# Side-chain replacements in a minibinder against ribosomal protein S24e

The binder covered a surface of 30S ribosomal protein S24e, from a Candidatus Woesearchaeota archaeon, where helical segments rich in aliphatic side chains adjoined strands bearing charged and aromatic ones. The starting design, a minibinder of 79 residues, met this surface with two helices.

Target sequence: MQLNVTSKKEEPLLSRTMVKATLDFEKATPSYNEVTSLLATQLKTDEKLIAIRHVYNSFGARKADVTAYIYNDEAKKQLIEPNLKEKKDKKAKAAKKE

Starting binder sequence: SEEEKRILERTFLKLKRKLERAFRRYEKEVADIIRNAGGMSEAVMRRVHSVWQAEEAEVMMLIAEAARNYEAELAAANQ

Here is the predicted structure of the unmutated complex.
């Protein structure tokens, strides 16, 4: 499983860096935890500081596009990211009702 | 300085609110796409990906706007 960082953009007002990468995998689609571990190792940062924004798989290809944010500290991450989990759960519930 | 710190904090909070509103809008759009199609397919996945690309573009635009506003407020405060 190979992760290739394609761009980095610093976002100083949010104390984070947006990272874009492509992911080539040979077997099953990797979990968010696996992607987070690869990013942390490759970027030499703590997994706690990483927030995976999107992982988008190409149908029929063992390749995915990853967008993630690397925060300067966990407090800033918690301040910006807490609503994402709540909204994701709400979207899943709404889709289930359909 | 204390004034610069207040300007930065105010700018950050405004940006955070705008990002939260944009995120909620794009989440709703994705949910609507999936619901209207009755589930996931290759065509739905492509359309969802297109929405995530639009979200990224808007996020980048909002950050740039906030940076310009921060610089303008700093300049005004130093006058």
């Amino acid at each position: 499983m190979q992760l290739n960082v394609t761009s980095k953009k610093e976002e100083p007002l949010l104390s984070r860096t947006m990272v874009k990468a492509t992911l080539d995998f040979e077997k099953a689609t990797p979990s968010y935890n696996e992607v987070t571990s690869l990013l942390a190792t490759q970027l030499k940062t703590d997994e706690k500081l990483i927030a995976i924004r999107h992982v988008y798989n190409s149908f029929g290809a063992r390749k995915a596009d990853v967008t993630a944010y690397i925060y300067n500290d966990e407090a800033k991450k918690q301040l910006i990211e807490p609503n994402l989990k709540e909204k994701k759960d709400k979207k899943a519930k709404a889709a289930k009702k359909e | 300085s204390e004034e610069e710190k207040r300007i930065l904090e105010r700018t950050f909070l405004k940006l955070k609110r705008k990002l939260e509103r944009a995120f909620r809008r794009y989440e709703k759009e994705v949910a609507d796409i999936i619901r209207n199609a009755g589930g996931m397919s290759e065509a739905v996945m492509r359309r969802v990906h297109s929405v995530w690309q639009a979200e990224e573009a808007e996020v980048m635009m909002l950050i740039a706007e906030a940076a310009r506003n921060y610089e303008a407020e700093l300049a005004a405060a130093n006058q």

All structures and outcomes described here were computed, and no affinity was measured. Each mutant was compared with the template, the best design up to that point.

## The helical patch and the neighbouring strands

K16L+R24Y, both in binder helix 1, was predicted to impair binding. In the template, binder K16 lay against target L79, and binder R24 touched target K87 despite their like charges. The mutant removed that apparent repulsion but could not be placed reliably on the target, and the effects of the two replacements could not be separated.

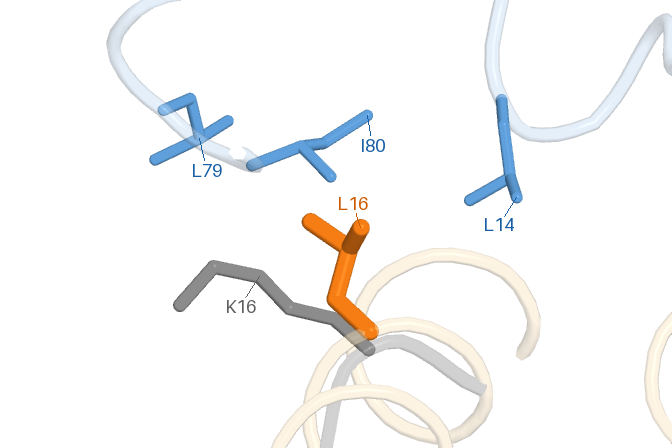
Binder K16L is overlaid on the template pose, with the old side chain gray, the new one orange, and target L14, L79 and I80 blue. These views use one predicted model apiece and draw its polar contacts as dashes; some don't hold up in repeat predictions, and the text doesn't count them.

With W52K in helix 2, predicted affinity fell. The tryptophan had rested on target H54, and the mutant had no dependable binding mode. A flexible lysine probably could not replace the broad ring surface.

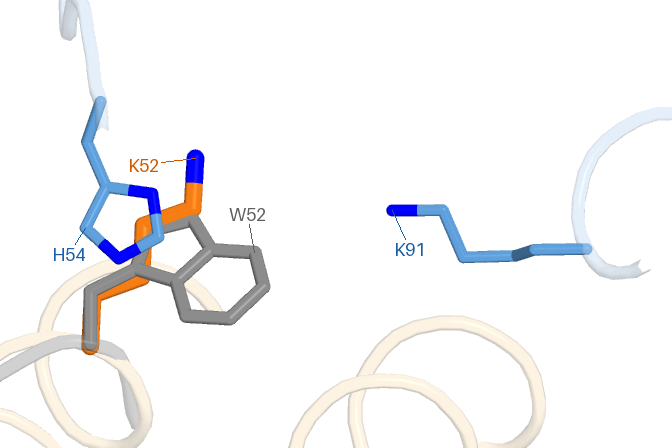
Binder W52K is overlaid on the template pose with target H54 and K91.

E55R, also in helix 2, left predicted affinity about the same and was not retained. The glutamate had formed a salt bridge with target R53 and a hydrogen bond to target H54. The arginine instead touched target P82 in a different pose, so the tie did not show that the original arrangement tolerated a reversed charge.

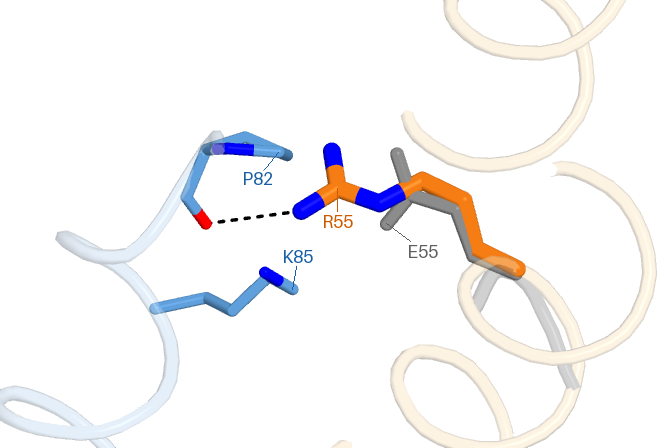
Binder E55R is shown near target P82 and K85, with the template laid onto the new pose.

K16I in helix 1 was computed to be unfavorable. The lysine's contact with target L79 gave way to an uncertain complex. Although this patch was nonpolar, a bulky, β-branched side chain may have fitted it less readily than a flexible one.

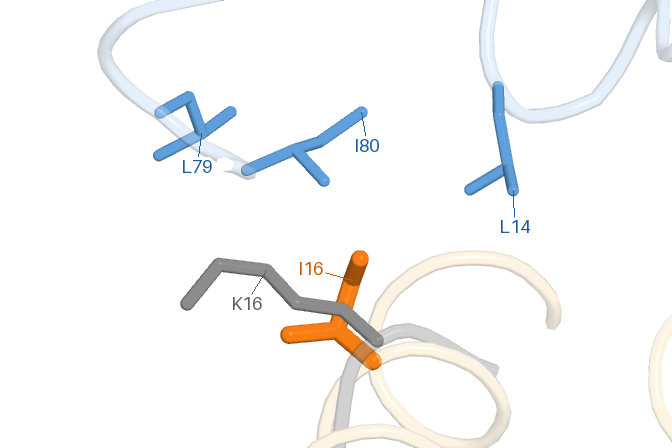
Binder K16I is overlaid on the template pose beside target L14, L79 and I80.

The helix 1 mutant L19D was expected to be a weaker binder. The leucine had only grazed target L14, yet no reliable pose remained with aspartate. The likely cost was that of stripping water from a carboxylate in largely nonpolar surroundings.

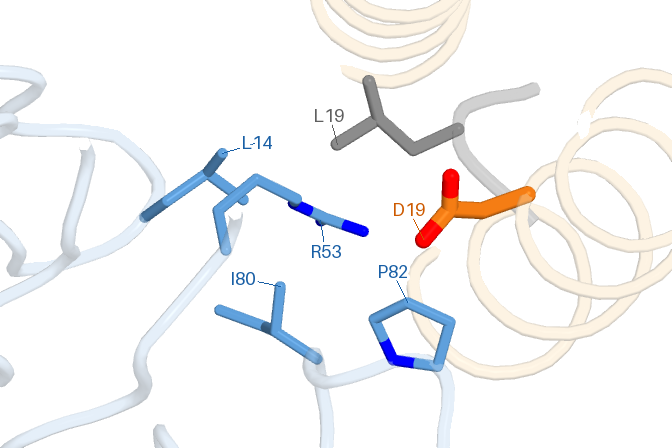
Binder L19D is shown with target L14, R53, I80 and P82.

L15Y, one turn earlier on that helix, lowered predicted affinity. Binder L15 had nestled against target L13 and L14, whereas the mutant's position was poorly defined. Tyrosine was plausibly too long or too polar for this leucine cluster.

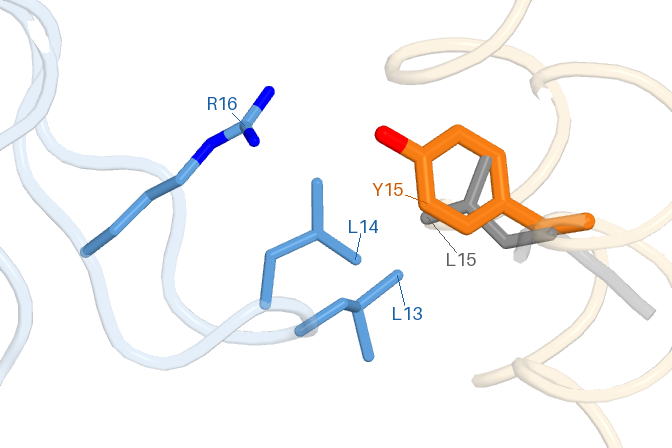
Binder L15Y is overlaid on the template pose near target L13, L14 and R16.

## Around target R53 and H54

E27D in helix 1 was predicted to improve binding and became the template. The glutamate had merely brushed target L84, while the aspartate formed a salt bridge with target R53. Shortening the side chain by a methylene group apparently positioned the same charge more usefully. The predicted gain came despite the loss of packing between binder F12 and target L79 and between binder E56 and target M18, along with a backbone hydrogen bond from binder M45 to target Y56.

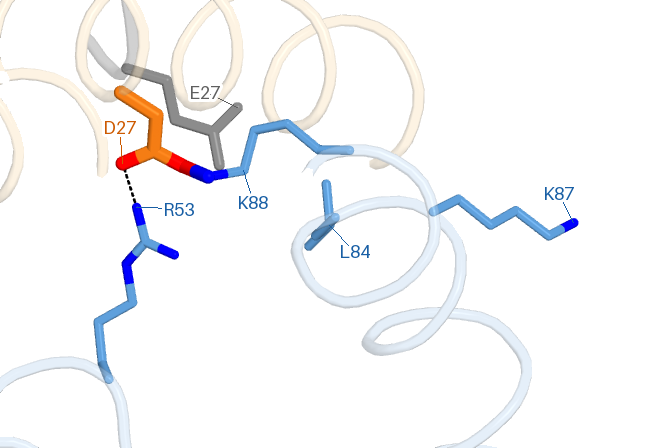
Binder E27D is shown with target R53, L84, K87 and K88.

With E55A in helix 2, predicted affinity fell sharply. Alanine could supply neither the salt bridge to target R53 nor the hydrogen bond to target H54, and no credible complex emerged. These polar contacts probably anchored the template's pose, a reading consistent with the changed pose of E55R.

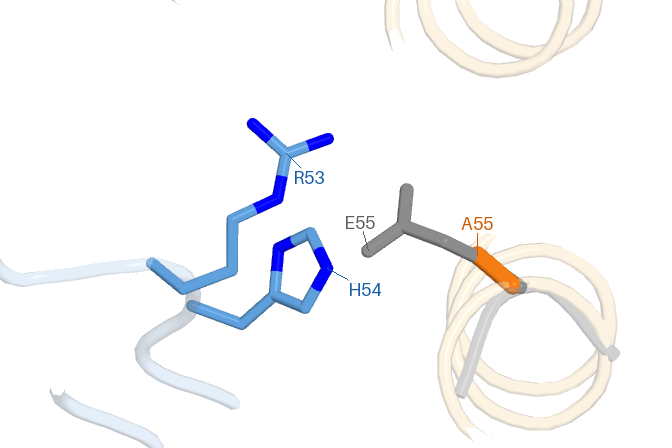
Binder E55A is overlaid on the template pose beside target R53 and H54.

E20S+W52D, with one replacement in each helix, was computed to be strongly unfavorable. Binder E20 had made no persistent contact, but binder W52 in this template hydrogen-bonded to target H54 and lay against both H54 and Y56. The mutant lacked a settled pose. Loss of the ring was the likelier cause, given W52K, although the pair alone could not establish this.

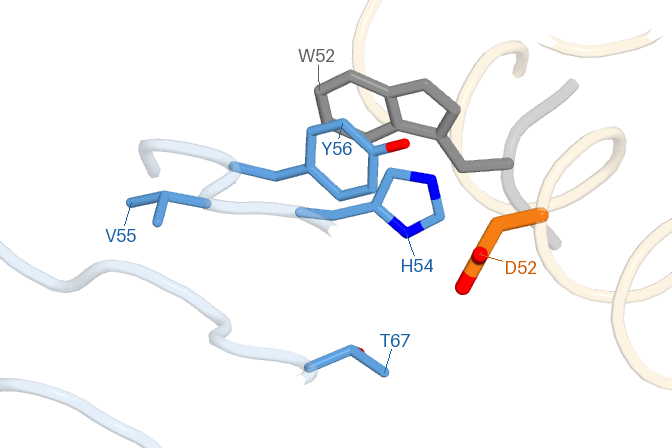
Binder W52D is shown with target H54, V55, Y56 and T67.

## The L13 and F59 ends of the target surface

E20S+A67E, in helices 1 and 2 respectively, raised predicted affinity, and both replacements were carried forward. Binder position 20 still had no steady partner. Binder E67 packed against target L13, which alanine had scarcely reached, and binder F12 regained target L79. The methylene groups of glutamate may have covered the leucine while leaving the charge in solvent, but neither replacement was tested alone.

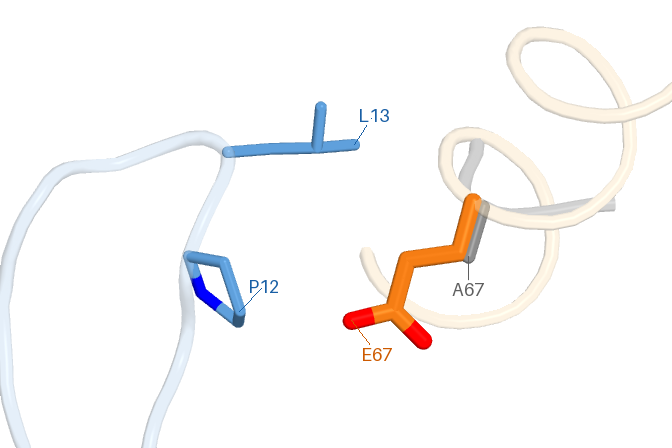
Binder A67E is shown beside target P12 and L13.

L15F+E67Q, again spanning both helices, was expected to be a much weaker binder. Both template residues had contacted target L13, with binder L15 also reaching target L14, and the mutant could not be positioned with confidence. Together with L15Y, this suggested that aromatic rings fitted poorly at position 15, though glutamine at position 67 may have contributed.

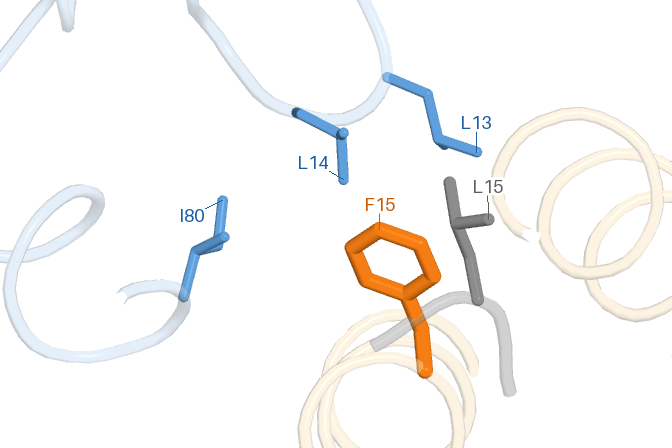
Binder L15F is shown with target L13, L14 and I80.

S41D, in the loop between the binder helices, was computed to be roughly neutral, and the template was kept. Serine had no lasting contact, and aspartate only skimmed target F59, probably too lightly to matter.

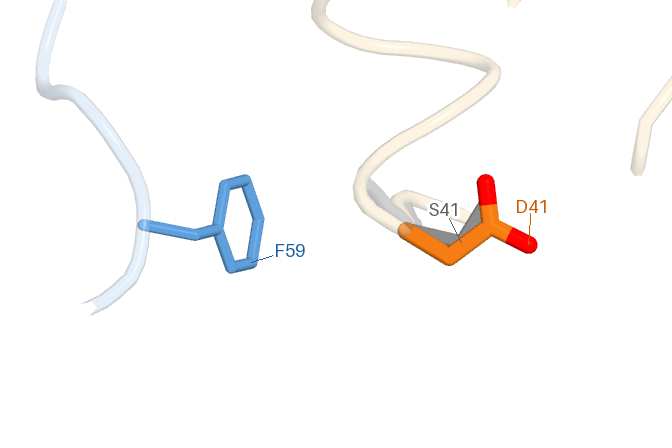
Binder S41D is shown near target F59.

E67V in helix 2 was predicted to impair binding. Valine hardly reached target L13, and binder Y70 lost its own contact with that leucine. Since alanine had also fallen short of target L13, reach appeared to matter more here than hydrophobicity. Valine's lower helix propensity may have added to the cost.

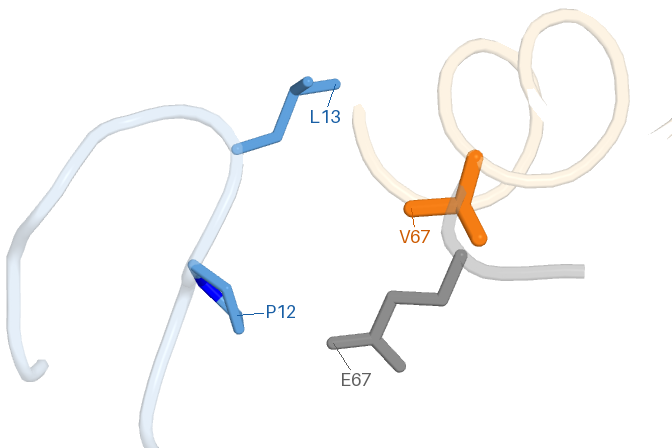
Binder E67V is shown beside target P12 and L13.

The helix 2 pair I63R+E67W caused a large fall in predicted affinity. Binder I63 had sat against target E11 and L14, and binder E67 against target L13, but the mutant gave no trustworthy pose. Arginine might in principle have paired with target E11. Its charge next to target L14, the bulk of tryptophan, or both could have outweighed any such attraction.

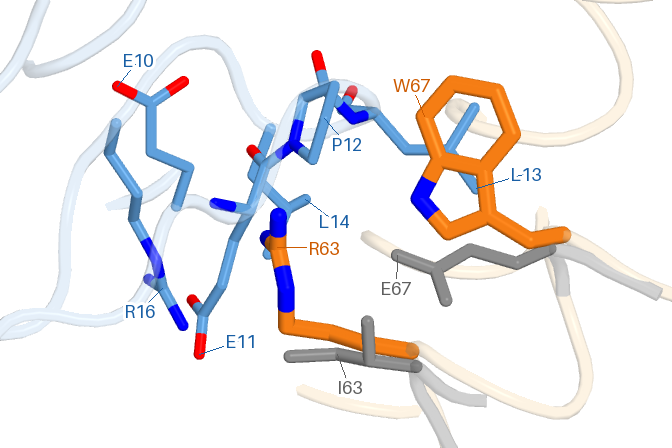
Binder I63R+E67W is overlaid on the template pose with target E11, L13, L14 and their neighbours.

I63V made little difference to predicted binding and was not adopted. The smaller side chain kept target E11 but lost target L14. Elsewhere, binder K16 gained a hydrogen bond to the backbone of target L79, and binder E56 gained packing and a hydrogen bond with target T67, which may have offset the loss.

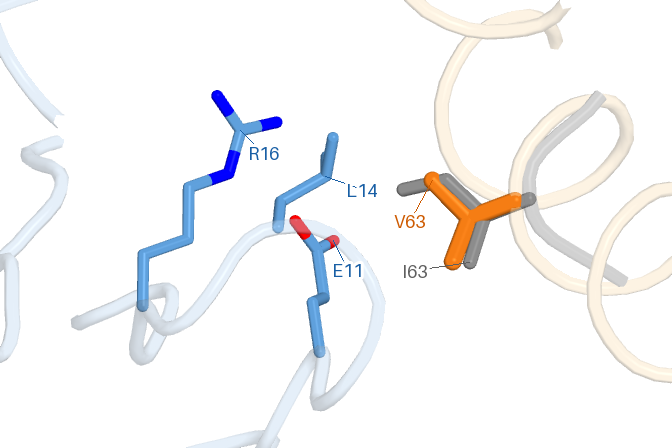
Binder I63V is shown with target E11, L14 and R16.

## Around target I80, L14 and K20

K16A in helix 1 was computed to be favorable and entered the template. Whereas lysine had leaned on target L79, alanine contacted target I80, as binder S20 and F23 now did too. Binder M40 also reached target F59, while binder W52 lost its hydrogen bond to target H54. A small side chain seemingly let helix 1 settle against target I80, which would also fit the poorer predictions for K16I and the pair containing K16L.

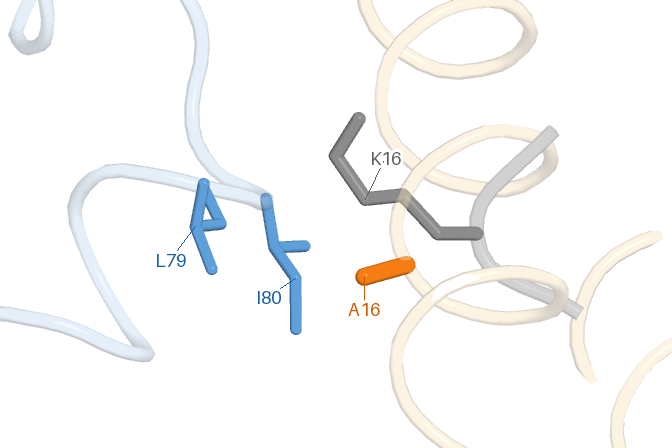
Binder K16A is shown beside target L79 and I80.

Predicted affinity fell with A16G+E42V, in helices 1 and 2. Glycine made only glancing contact with target L79 and I80, in place of alanine's packing against I80. Binder V42 touched target F59 as the glutamate had, but binder M40 no longer did. The missing methyl group and glycine's flexibility offered a plausible explanation, without excluding a role for E42V.

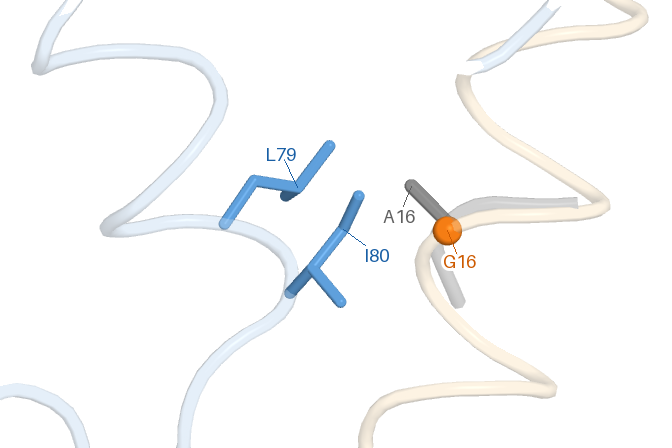
Binder A16G is shown beside target L79 and I80.

M40Y+E56R, in the loop and helix 2, was predicted to bind about as well as the template, which stayed unchanged. Tyrosine gave up the methionine's contact with target F59, and arginine replaced a salt bridge to target K20 with a close approach of like charges. Binder Y70 also lost target L13. These contact changes did not explain the neutral result.

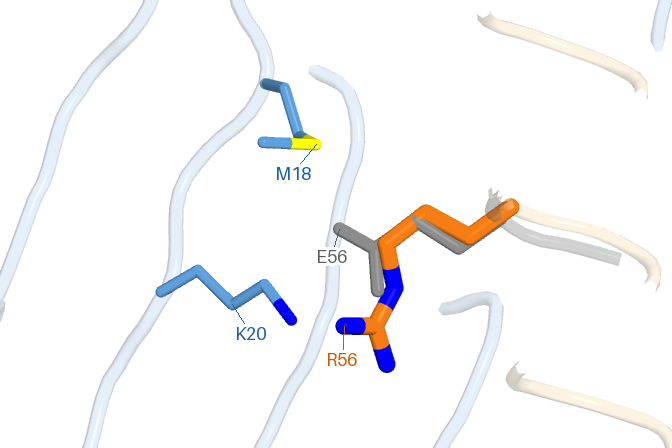
Binder E56R is shown with target M18 and K20.

The helix 1 mutant L19V was expected to be a stronger binder and was retained. Valine preserved the packing against target L14 that leucine made in this template. Binder S20 gained a hydrogen bond to the backbone of target I80, and binder F23 reached target Y69, although binder M40 lost target F59. A shorter side chain that remained nonpolar, unlike aspartate, may have allowed its neighbours to approach more closely.

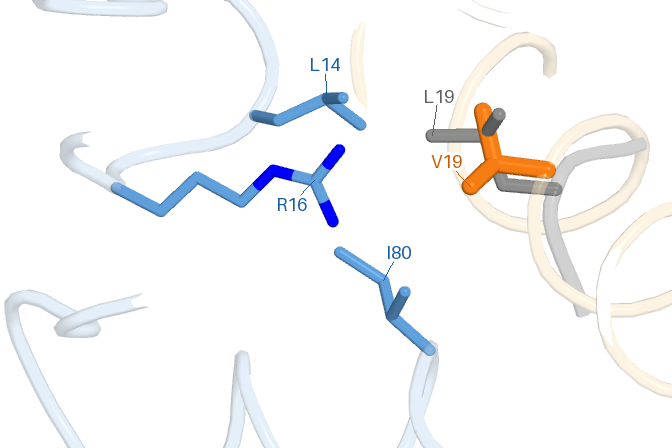
Binder L19V is shown with target L14, R16 and I80.

## The whole interface

The best design overall carried K16A+L19V+E20S+E27D+A67E. Its predicted binding was far better than that of the starting design, and its interface was modelled with confidence.

Final binder sequence: SEEEKRILERTFLKLARKVSRAFRRYDKEVADIIRNAGGMSEAVMRRVHSVWQAEEAEVMMLIAEAERNYEAELAAANQ

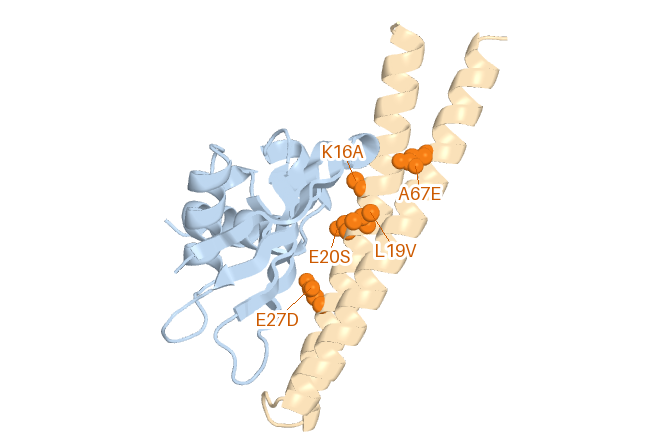
The final complex is shown with the target pale blue, the binder pale orange, and side chains that differ from the start as orange spheres.

Over target L13, L14, L79 and I80, the predictions favored a closely fitting, mostly nonpolar face on binder helix 1. This meant leucine at position 15, alanine at 16 and valine at 19, with serine at 20 hydrogen-bonded to the target backbone. Binder T11, F12 and F23 also belonged to this face but were never varied. On helix 2, isoleucine or valine served at position 63, and glutamate at 67 reached target L13 alongside binder Y70.

Along the target strands, the predictions favored aspartate at binder position 27 and glutamate at 55, both paired with target R53, and tryptophan at 52 lying across target H54, V55 and Y56. The binder loop near target F59 and the salt bridge to target K20 appeared more tolerant of change.

The predictions argued against aspartate at binder position 19, tyrosine at 15, isoleucine at 16, valine at 67, alanine at 55 and loss of the ring at 52. Phenylalanine at 15, leucine or glycine at 16, arginine at 63 and tryptophan at 67 were also suspect, though each was tested only in a pair. On the hydrophobic patch, compact side chains that left room for their neighbours were computed to serve better than added bulk.